User: The target is an HTH-type transcriptional regulator from Bacillales.

Target sequence: MDGNEALQQARARVIEAISQNMNLYGVTPSIGRLYCLLFFSDKPLTLDEMKEELGMSKASMSLAVRSLLDLNMVEKAWRKGVRKDLYVVKDDSFQRFFDLFMKKWRPAVSMNTKAIEKTIAELEELDENEAASDEDRERAKTDISKLQNWLVYYDWLDRLIDTFESKEILDFVPMEKKEKD

Starting minibinder: SKKEENDKRLEVLRWLADFVREMIKDVDNFYNTFVKELGTDKEKDYFHRVGLALKLLLKKILDEIEEIEKEN

Folding the sequences together gives this model.
Amino acid sequence: MDGNEALQQARARVIEAISQNMNLYGVTPSIGRLYCLLFFSDKPLTLDEMKEELGMSKASMSLAVRSLLDLNMVEKAWRKGVRKDLYVVKDDSFQRFFDLFMKKWRPAVSMNTKAIEKTIAELEELDENEAASDEDRERAKTDISKLQNWLVYYDWLDRLIDTFESKEILDFVPMEKKEKD
Amino acid sequence: SKKEENDKRLEVLRWLADFVREMIKDVDNFYNTFVKELGTDKEKDYFHRVGLALKLLLKKILDEIEEIEKEN
């Protein structure tokens, strides 16, 4: 088997694997084939070029490209002398998806933080209530302290989102324990 | 009451655990779809380390939930 045949066989295995996994994103295998076309292309492609290569309708191709744009796996490009939109997979596509995914997580972090802060405020009212039993007030103080410690984790999680871009996450969470020695 | 206070703490912690589980699921899905077959060794290592960090956080949350449940 020559090198070109080995390359094409390796690419075919990858295309099949990606196509089969695209249902995890609620999208069709054809979107996986489109991603692989762009991934292995040595140049950005227009919608018409992608359509020709994959044998899809223009409408189906446009929807497939939209899906990959929404996943942040491809992006638009521009070239001098080319009036049509061009599409490309960037070298660091998983980092781009991960960055977008972190941006989706930030509103969720804020909502959880607000829920914890609301609970702390309610417990602070209980702690200040002279009609509550001494046991209940002391329990509220303990719960406030634990919830304040969880706010530290939400601050850490927000910084975790930031550190994925910088690769600093490995300084905060060691990958292995040093048990020997 | 003590039970009512513990129930509020559990609600918050369970919400946090569910959020972290969704983060882990999203990382695993992206890895299995794109990184497993197309990623470099460095990219694969990066996603494994991210997954580990999230799983350790989840464990801490679940341990706290378990401790509170023992009190009830």

All structures and binding effects here are computed predictions, not measurements.

The binder's Met23 touches the target's Trp105, and its Tyr46 touches target Phe94, Phe98 and Lys167. Is M23A with Y46Q likely to strengthen binding?

Reply: Yes, likely, and this mutant becomes the best design so far. The binder shifts, setting Ala23 against target Phe101 and Gln46 against target Phe94 and Leu170. Binder Glu43 and Arg49 gain hydrogen bonds to the target's backbone. Smaller side chains may let the helices settle better, though neither replacement can be credited alone.

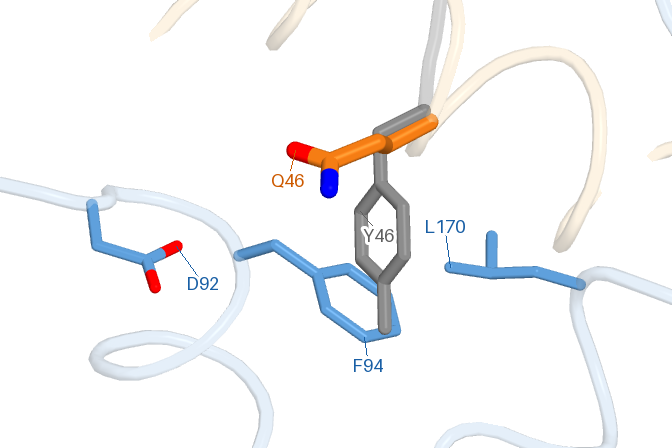
Y46Q near target Asp92, Phe94 and Leu170, with the old binder overlaid on the new pose, the old side chain gray, the new orange and target residues blue. Here and below, any dashes link polar atoms that lie close in one sampled model; the text goes by what most predictions agree on, which may be fewer bonds.

User: Binder Asp26 now touches target Phe97, forms a salt bridge with Lys104 and hydrogen-bonds to Trp105. True or false: D26E weakens binding.

Reply: True, predicted binding weakens, so Asp26 stays. Glu26 keeps the salt bridge but loses the other two contacts. Its extra length may misplace the carboxylate in this setting.

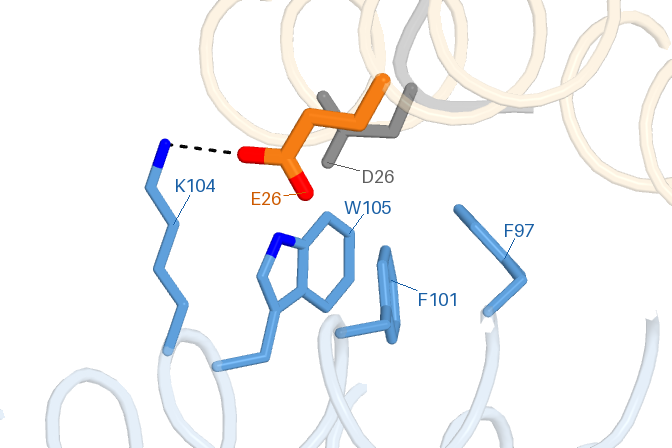
D26E beside target Phe97, Phe101, Lys104 and Trp105.

User: Binder Val35 grazes target Ser93, and Glu37, in the binder's loop, touches target Val14. After V35A and E37W, how well does it bind?

Reply: Probably far less well, and both are dropped. No reliable bound arrangement emerges, so contacts cannot show which replacement is responsible.

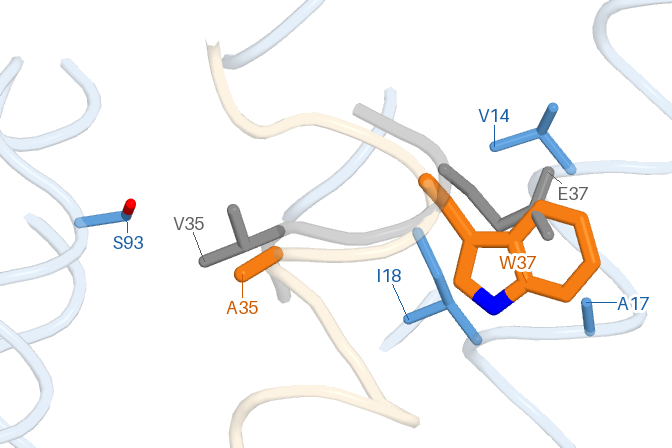
E37W and V35A with target Val14, Ala17, Ile18 and Ser93.

User: Binder Phe34 sits among target Met22, Tyr25, Tyr35 and Met73. Which way does affinity move with F34W?

Reply: Downward in the prediction, so Phe34 stays. Tryptophan reaches target Leu68 but loses Tyr25, suggesting that this hydrophobic pocket suits the smaller ring.

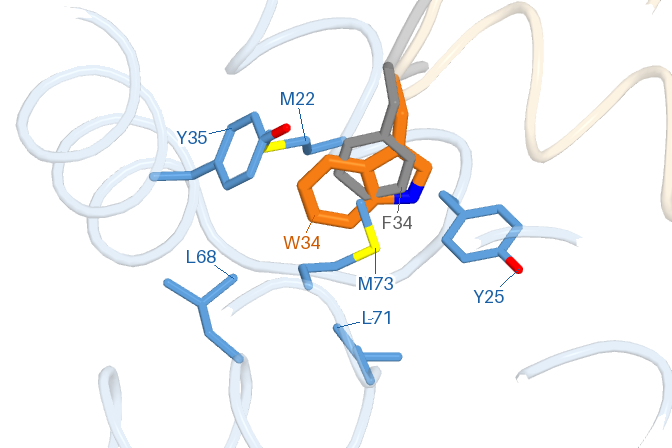
F34W among target Met22, Tyr25, Tyr35, Leu68 and Met73.

User: Binder Val12 touches target Trp150 and Tyr153, while Asp26 still engages target Phe97, Lys104 and Trp105. Does V12Y with D26L impair binding?

Reply: Yes, severely in the prediction, and neither is kept. The mutant cannot be placed with confidence. Leucine cannot form aspartate's polar bonds, and tyrosine may crowd its site, but their effects are not separated.

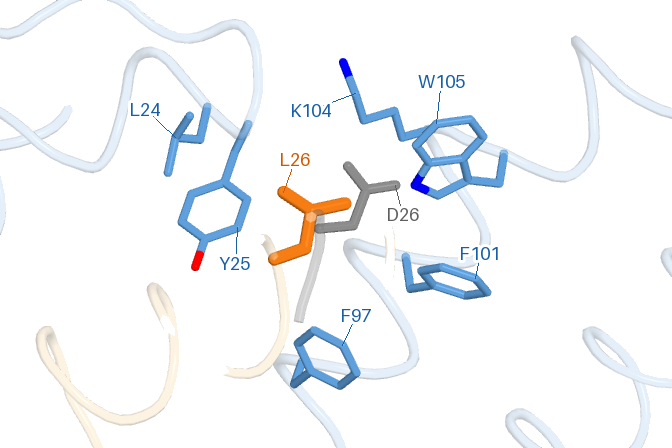
D26L near target Phe97, Phe101, Lys104 and Trp105.

User: Binder Leu16 meets target Tyr153, Trp156 and Leu157. The loop's Leu38 meets target Val14, Ile18, Tyr35, Phe39 and Phe40. Is L16W with L38W likely to strengthen binding?

Reply: No, it is probably neutral, and both leucines stay. The tryptophans lose target Leu157, Ile18 and Tyr35, while binder Lys8 and Glu11 gain hydrogen bonds. Gains and losses may cancel.

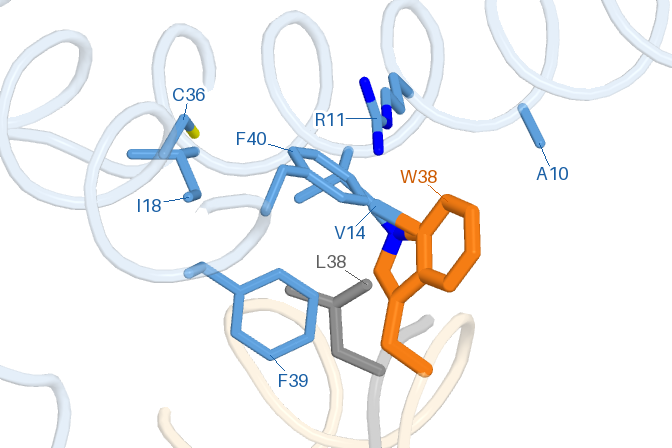
L38W near target Val14, Ile18, Phe39 and Phe40.

User: Binder Glu11 rests on target Trp150, and Asp26 contacts target Phe97, Lys104 and Trp105. True or false: E11Q with D26E weakens binding.

Reply: False, predicted binding strengthens, making this the best design so far. Gln11 hydrogen-bonds to target Asn149, while Glu26 keeps aspartate's partners and adds target Phe101. Since D26E alone is worse, E11Q appears to make the difference, perhaps by seating the first helix so that glutamate fits.

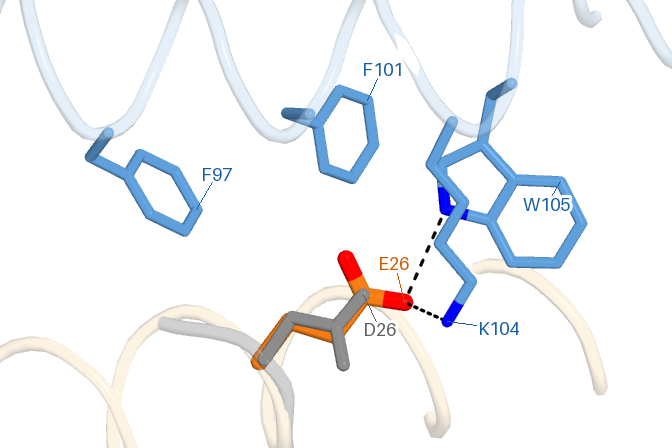
D26E with target Phe97, Phe101, Lys104 and Trp105.

User: Binder Leu16 now lies against target Tyr153 and Trp156. After L16Q, how well does the mutant bind?

Reply: Probably better than before, so Gln16 is carried forward. It touches the same rings, while binder Phe19 gains target Trp156 and binder Leu57 trades that residue for Leu160. The benefit may come from this neighboring repacking.

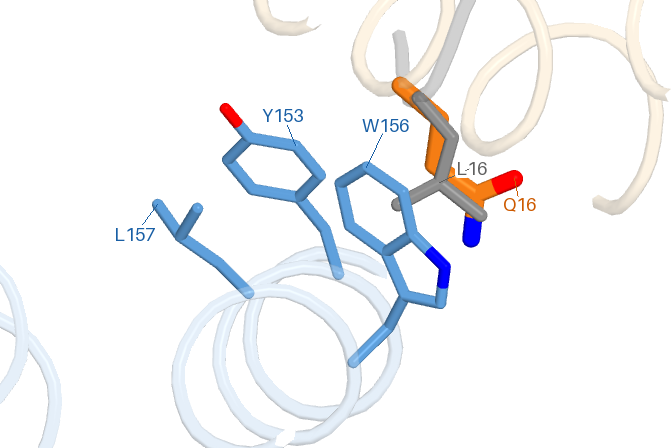
L16Q beside target Tyr153, Trp156 and Leu157.

User: Binder Trp15 contacts target Trp150 and Tyr153, and Asp45 brushes target Met175. Which way does affinity move with W15L and D45E?

Reply: It is predicted to stay put, and neither is adopted. Leu15 reaches both rings, so a smaller hydrophobic group may suffice. Glu45 makes no lasting target contact.

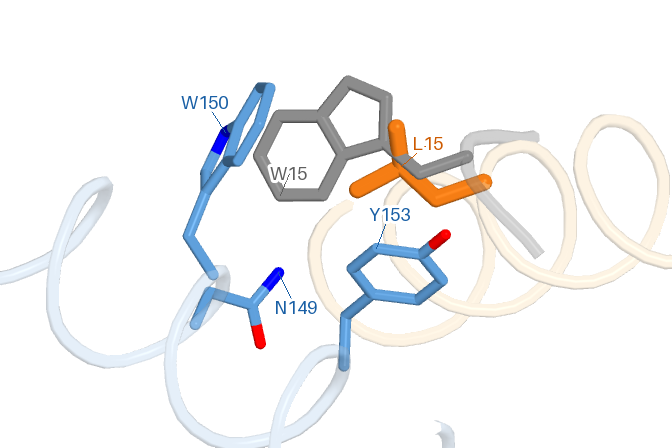
W15L near target Asn149, Trp150 and Tyr153.

User: Val50, on the binder's second helix, touches target Phe94, Phe98, Phe164 and Leu170. Does V50L impair binding?

Reply: No, modeled binding is about the same, so Val50 stays. Leucine exchanges target Phe164 for Phe97 and Ile169, while binder Arg49 loses its hydrogen bond. The patch seems to accept either hydrophobic side chain.

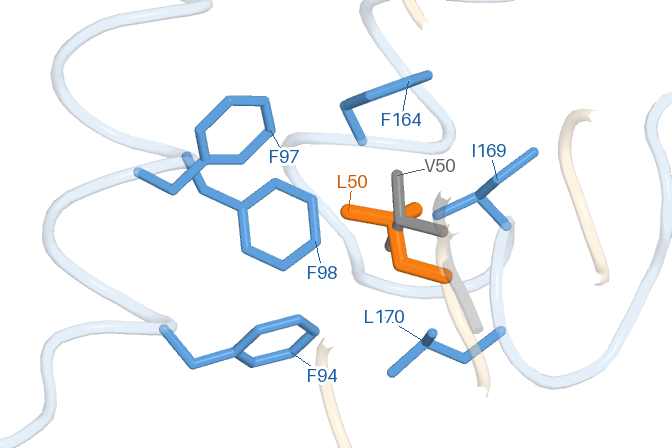
V50L among target Phe94, Phe97, Phe98, Phe164, Ile169 and Leu170.

User: Binder Asn32 makes a backbone hydrogen bond to target Asn21, and Ala53 touches target Ile169 and Phe172. Is N32Q with A53L likely to strengthen binding?

Reply: No, the pair is probably neutral and is not kept. Gln32 preserves the backbone bond and adds target Leu24, and Leu53 adds target Val173. Packing lost at binder Val50 and Leu52 may offset this.

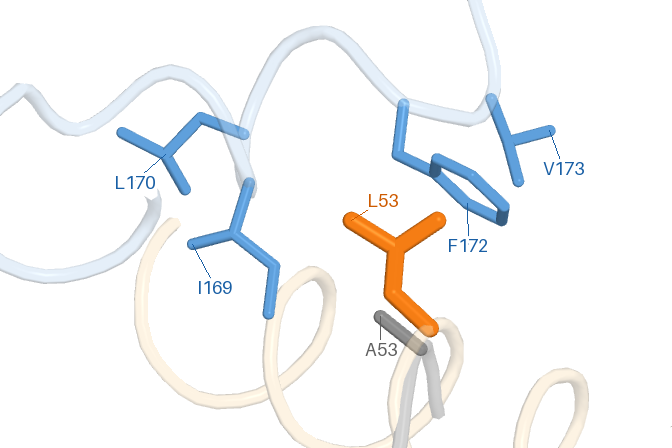
A53L beside target Ile169, Leu170, Phe172 and Val173.

User: Binder Lys8 hydrogen-bonds to target Ser145 and, through its backbone, Asn149. Binder Leu52 touches target Val173. True or false: K8M with L52K weakens binding.

Reply: False; predicted binding barely shifts, and neither is retained. Met8 keeps the backbone bond and leans on target Ser145, so lysine's side-chain bond may be dispensable. Lys52 still touches target Val173, plausibly through its hydrocarbon stem.

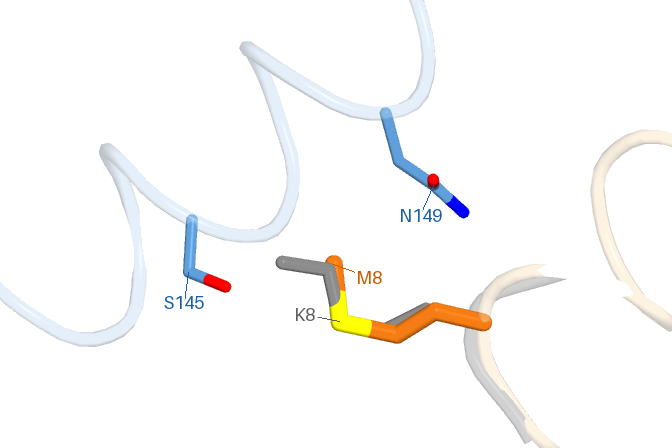
K8M with target Ser145 and Asn149.

User: Binder Asp45 only skims target Met175. After D45F, how well does the mutant bind?

Reply: Probably about as well as before, so Asp45 stays. The ring settles against that methionine, but the contact may be too peripheral to matter.

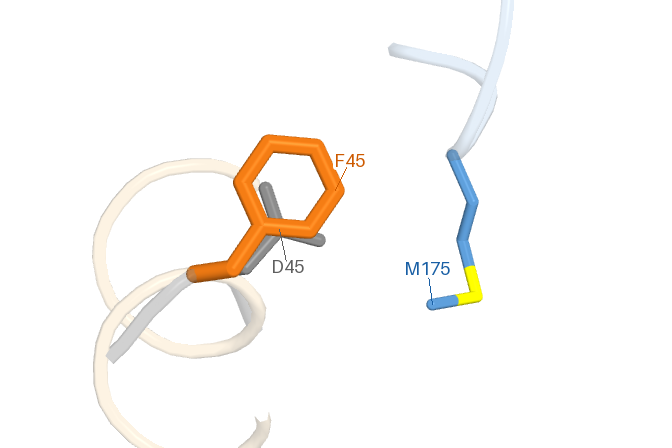
D45F beside target Met175.

User: Binder Phe19 nestles among target Phe101, Trp105, Trp156, Leu157 and Leu160. Binder Phe47 meets target Ser93, Phe94 and Phe97. Which way does affinity move with F19W and F47R?

Reply: Downward, by prediction, so both are dropped. Trp19 loses target Trp156, and Arg47 finds no stable target partner. A charge facing an aromatic patch is a plausible cause, though it is not tested alone.

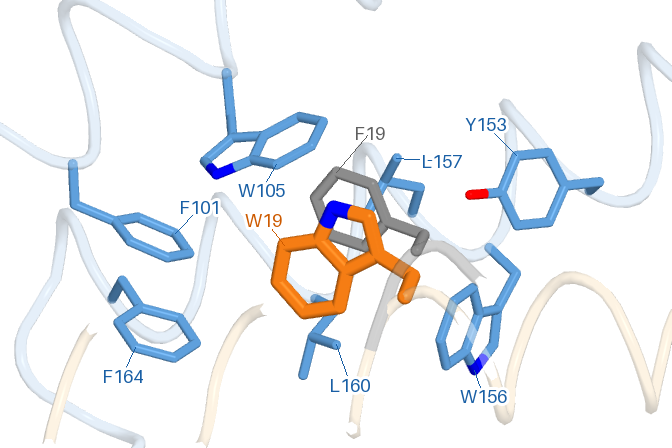
F19W among target Phe101, Trp105, Trp156, Leu157 and Leu160.

User: Binder Phe19 occupies that same pocket, and Asn29 touches target Tyr25. Does F19W with N29W impair binding?

Reply: No, expected binding is left intact, and the best design so far stands. Trp19 again loses target Trp156, while Trp29 touches target Tyr25 and hydrogen-bonds to its backbone. This points to F47R as the previous mutant's problem, unless Trp29 is compensating here.

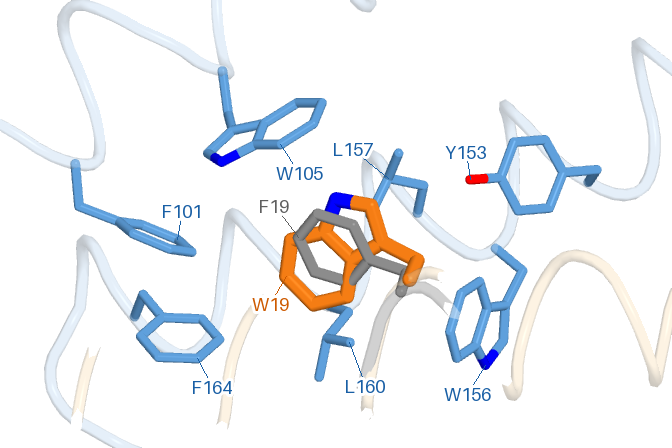
F19W with target Phe101, Trp105, Tyr153, Trp156, Leu157 and Leu160.

User: Binder Lys8 bonds to target Ser145 and Asn149, and Leu38 covers target Val14, Ile18, Tyr35, Phe39 and Phe40. Is K8Q with L38S likely to strengthen binding?

Reply: No, it is probably neutral, and neither is kept. Gln8 preserves the hydrogen bonds, while Ser38 reaches only target Val14 and Phe39. New contacts from binder Thr33 to target Ile18 and Asn21 may compensate.

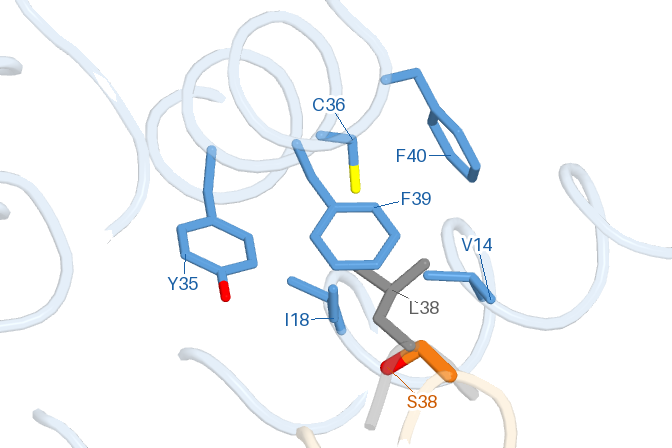
L38S near target Val14, Ile18, Tyr35, Phe39 and Phe40.

User: Which design is best overall?

Reply: The one carrying E11Q, L16Q, M23A, D26E and Y46Q. It is predicted to bind far better than the start, with a confidently modeled interface.

Its sequence: SKKEENDKRLQVLRWQADFVREAIKEVDNFYNTFVKELGTDKEKDQFHRVGLALKLLLKKILDEIEEIEKEN

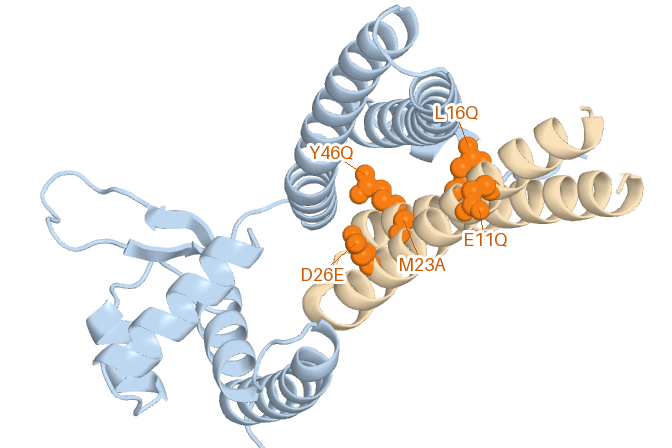
The whole final complex, with the target pale blue, the binder pale orange and side chains that differ from the start as orange spheres.

User: What does this target want from a binder?

Reply: The predictions favor hydrophobic side chains against its aromatic-rich helices. Binder Phe19 fills the pocket around target Trp105, Phe30 and Phe34 meet target Tyr25 and Met73, and Phe47 and Val50 cover target Phe94. Phenylalanine is preferred to tryptophan at position 34, while valine and leucine both serve at 50.

Around that core, they favor small Ala23 together with Gln46, neutral polar glutamines at binder positions 11 and 16, and an acid at 26 that reaches target Lys104 and Trp105. Glutamate there is favored only alongside Gln11.

They argue against the pairs V35A with E37W, V12Y with D26L, and F19W with F47R. Binder positions 8, 15, 38, 45, 52 and 53 appear tolerant in the combinations tried, but adding bulk there brings no predicted gain.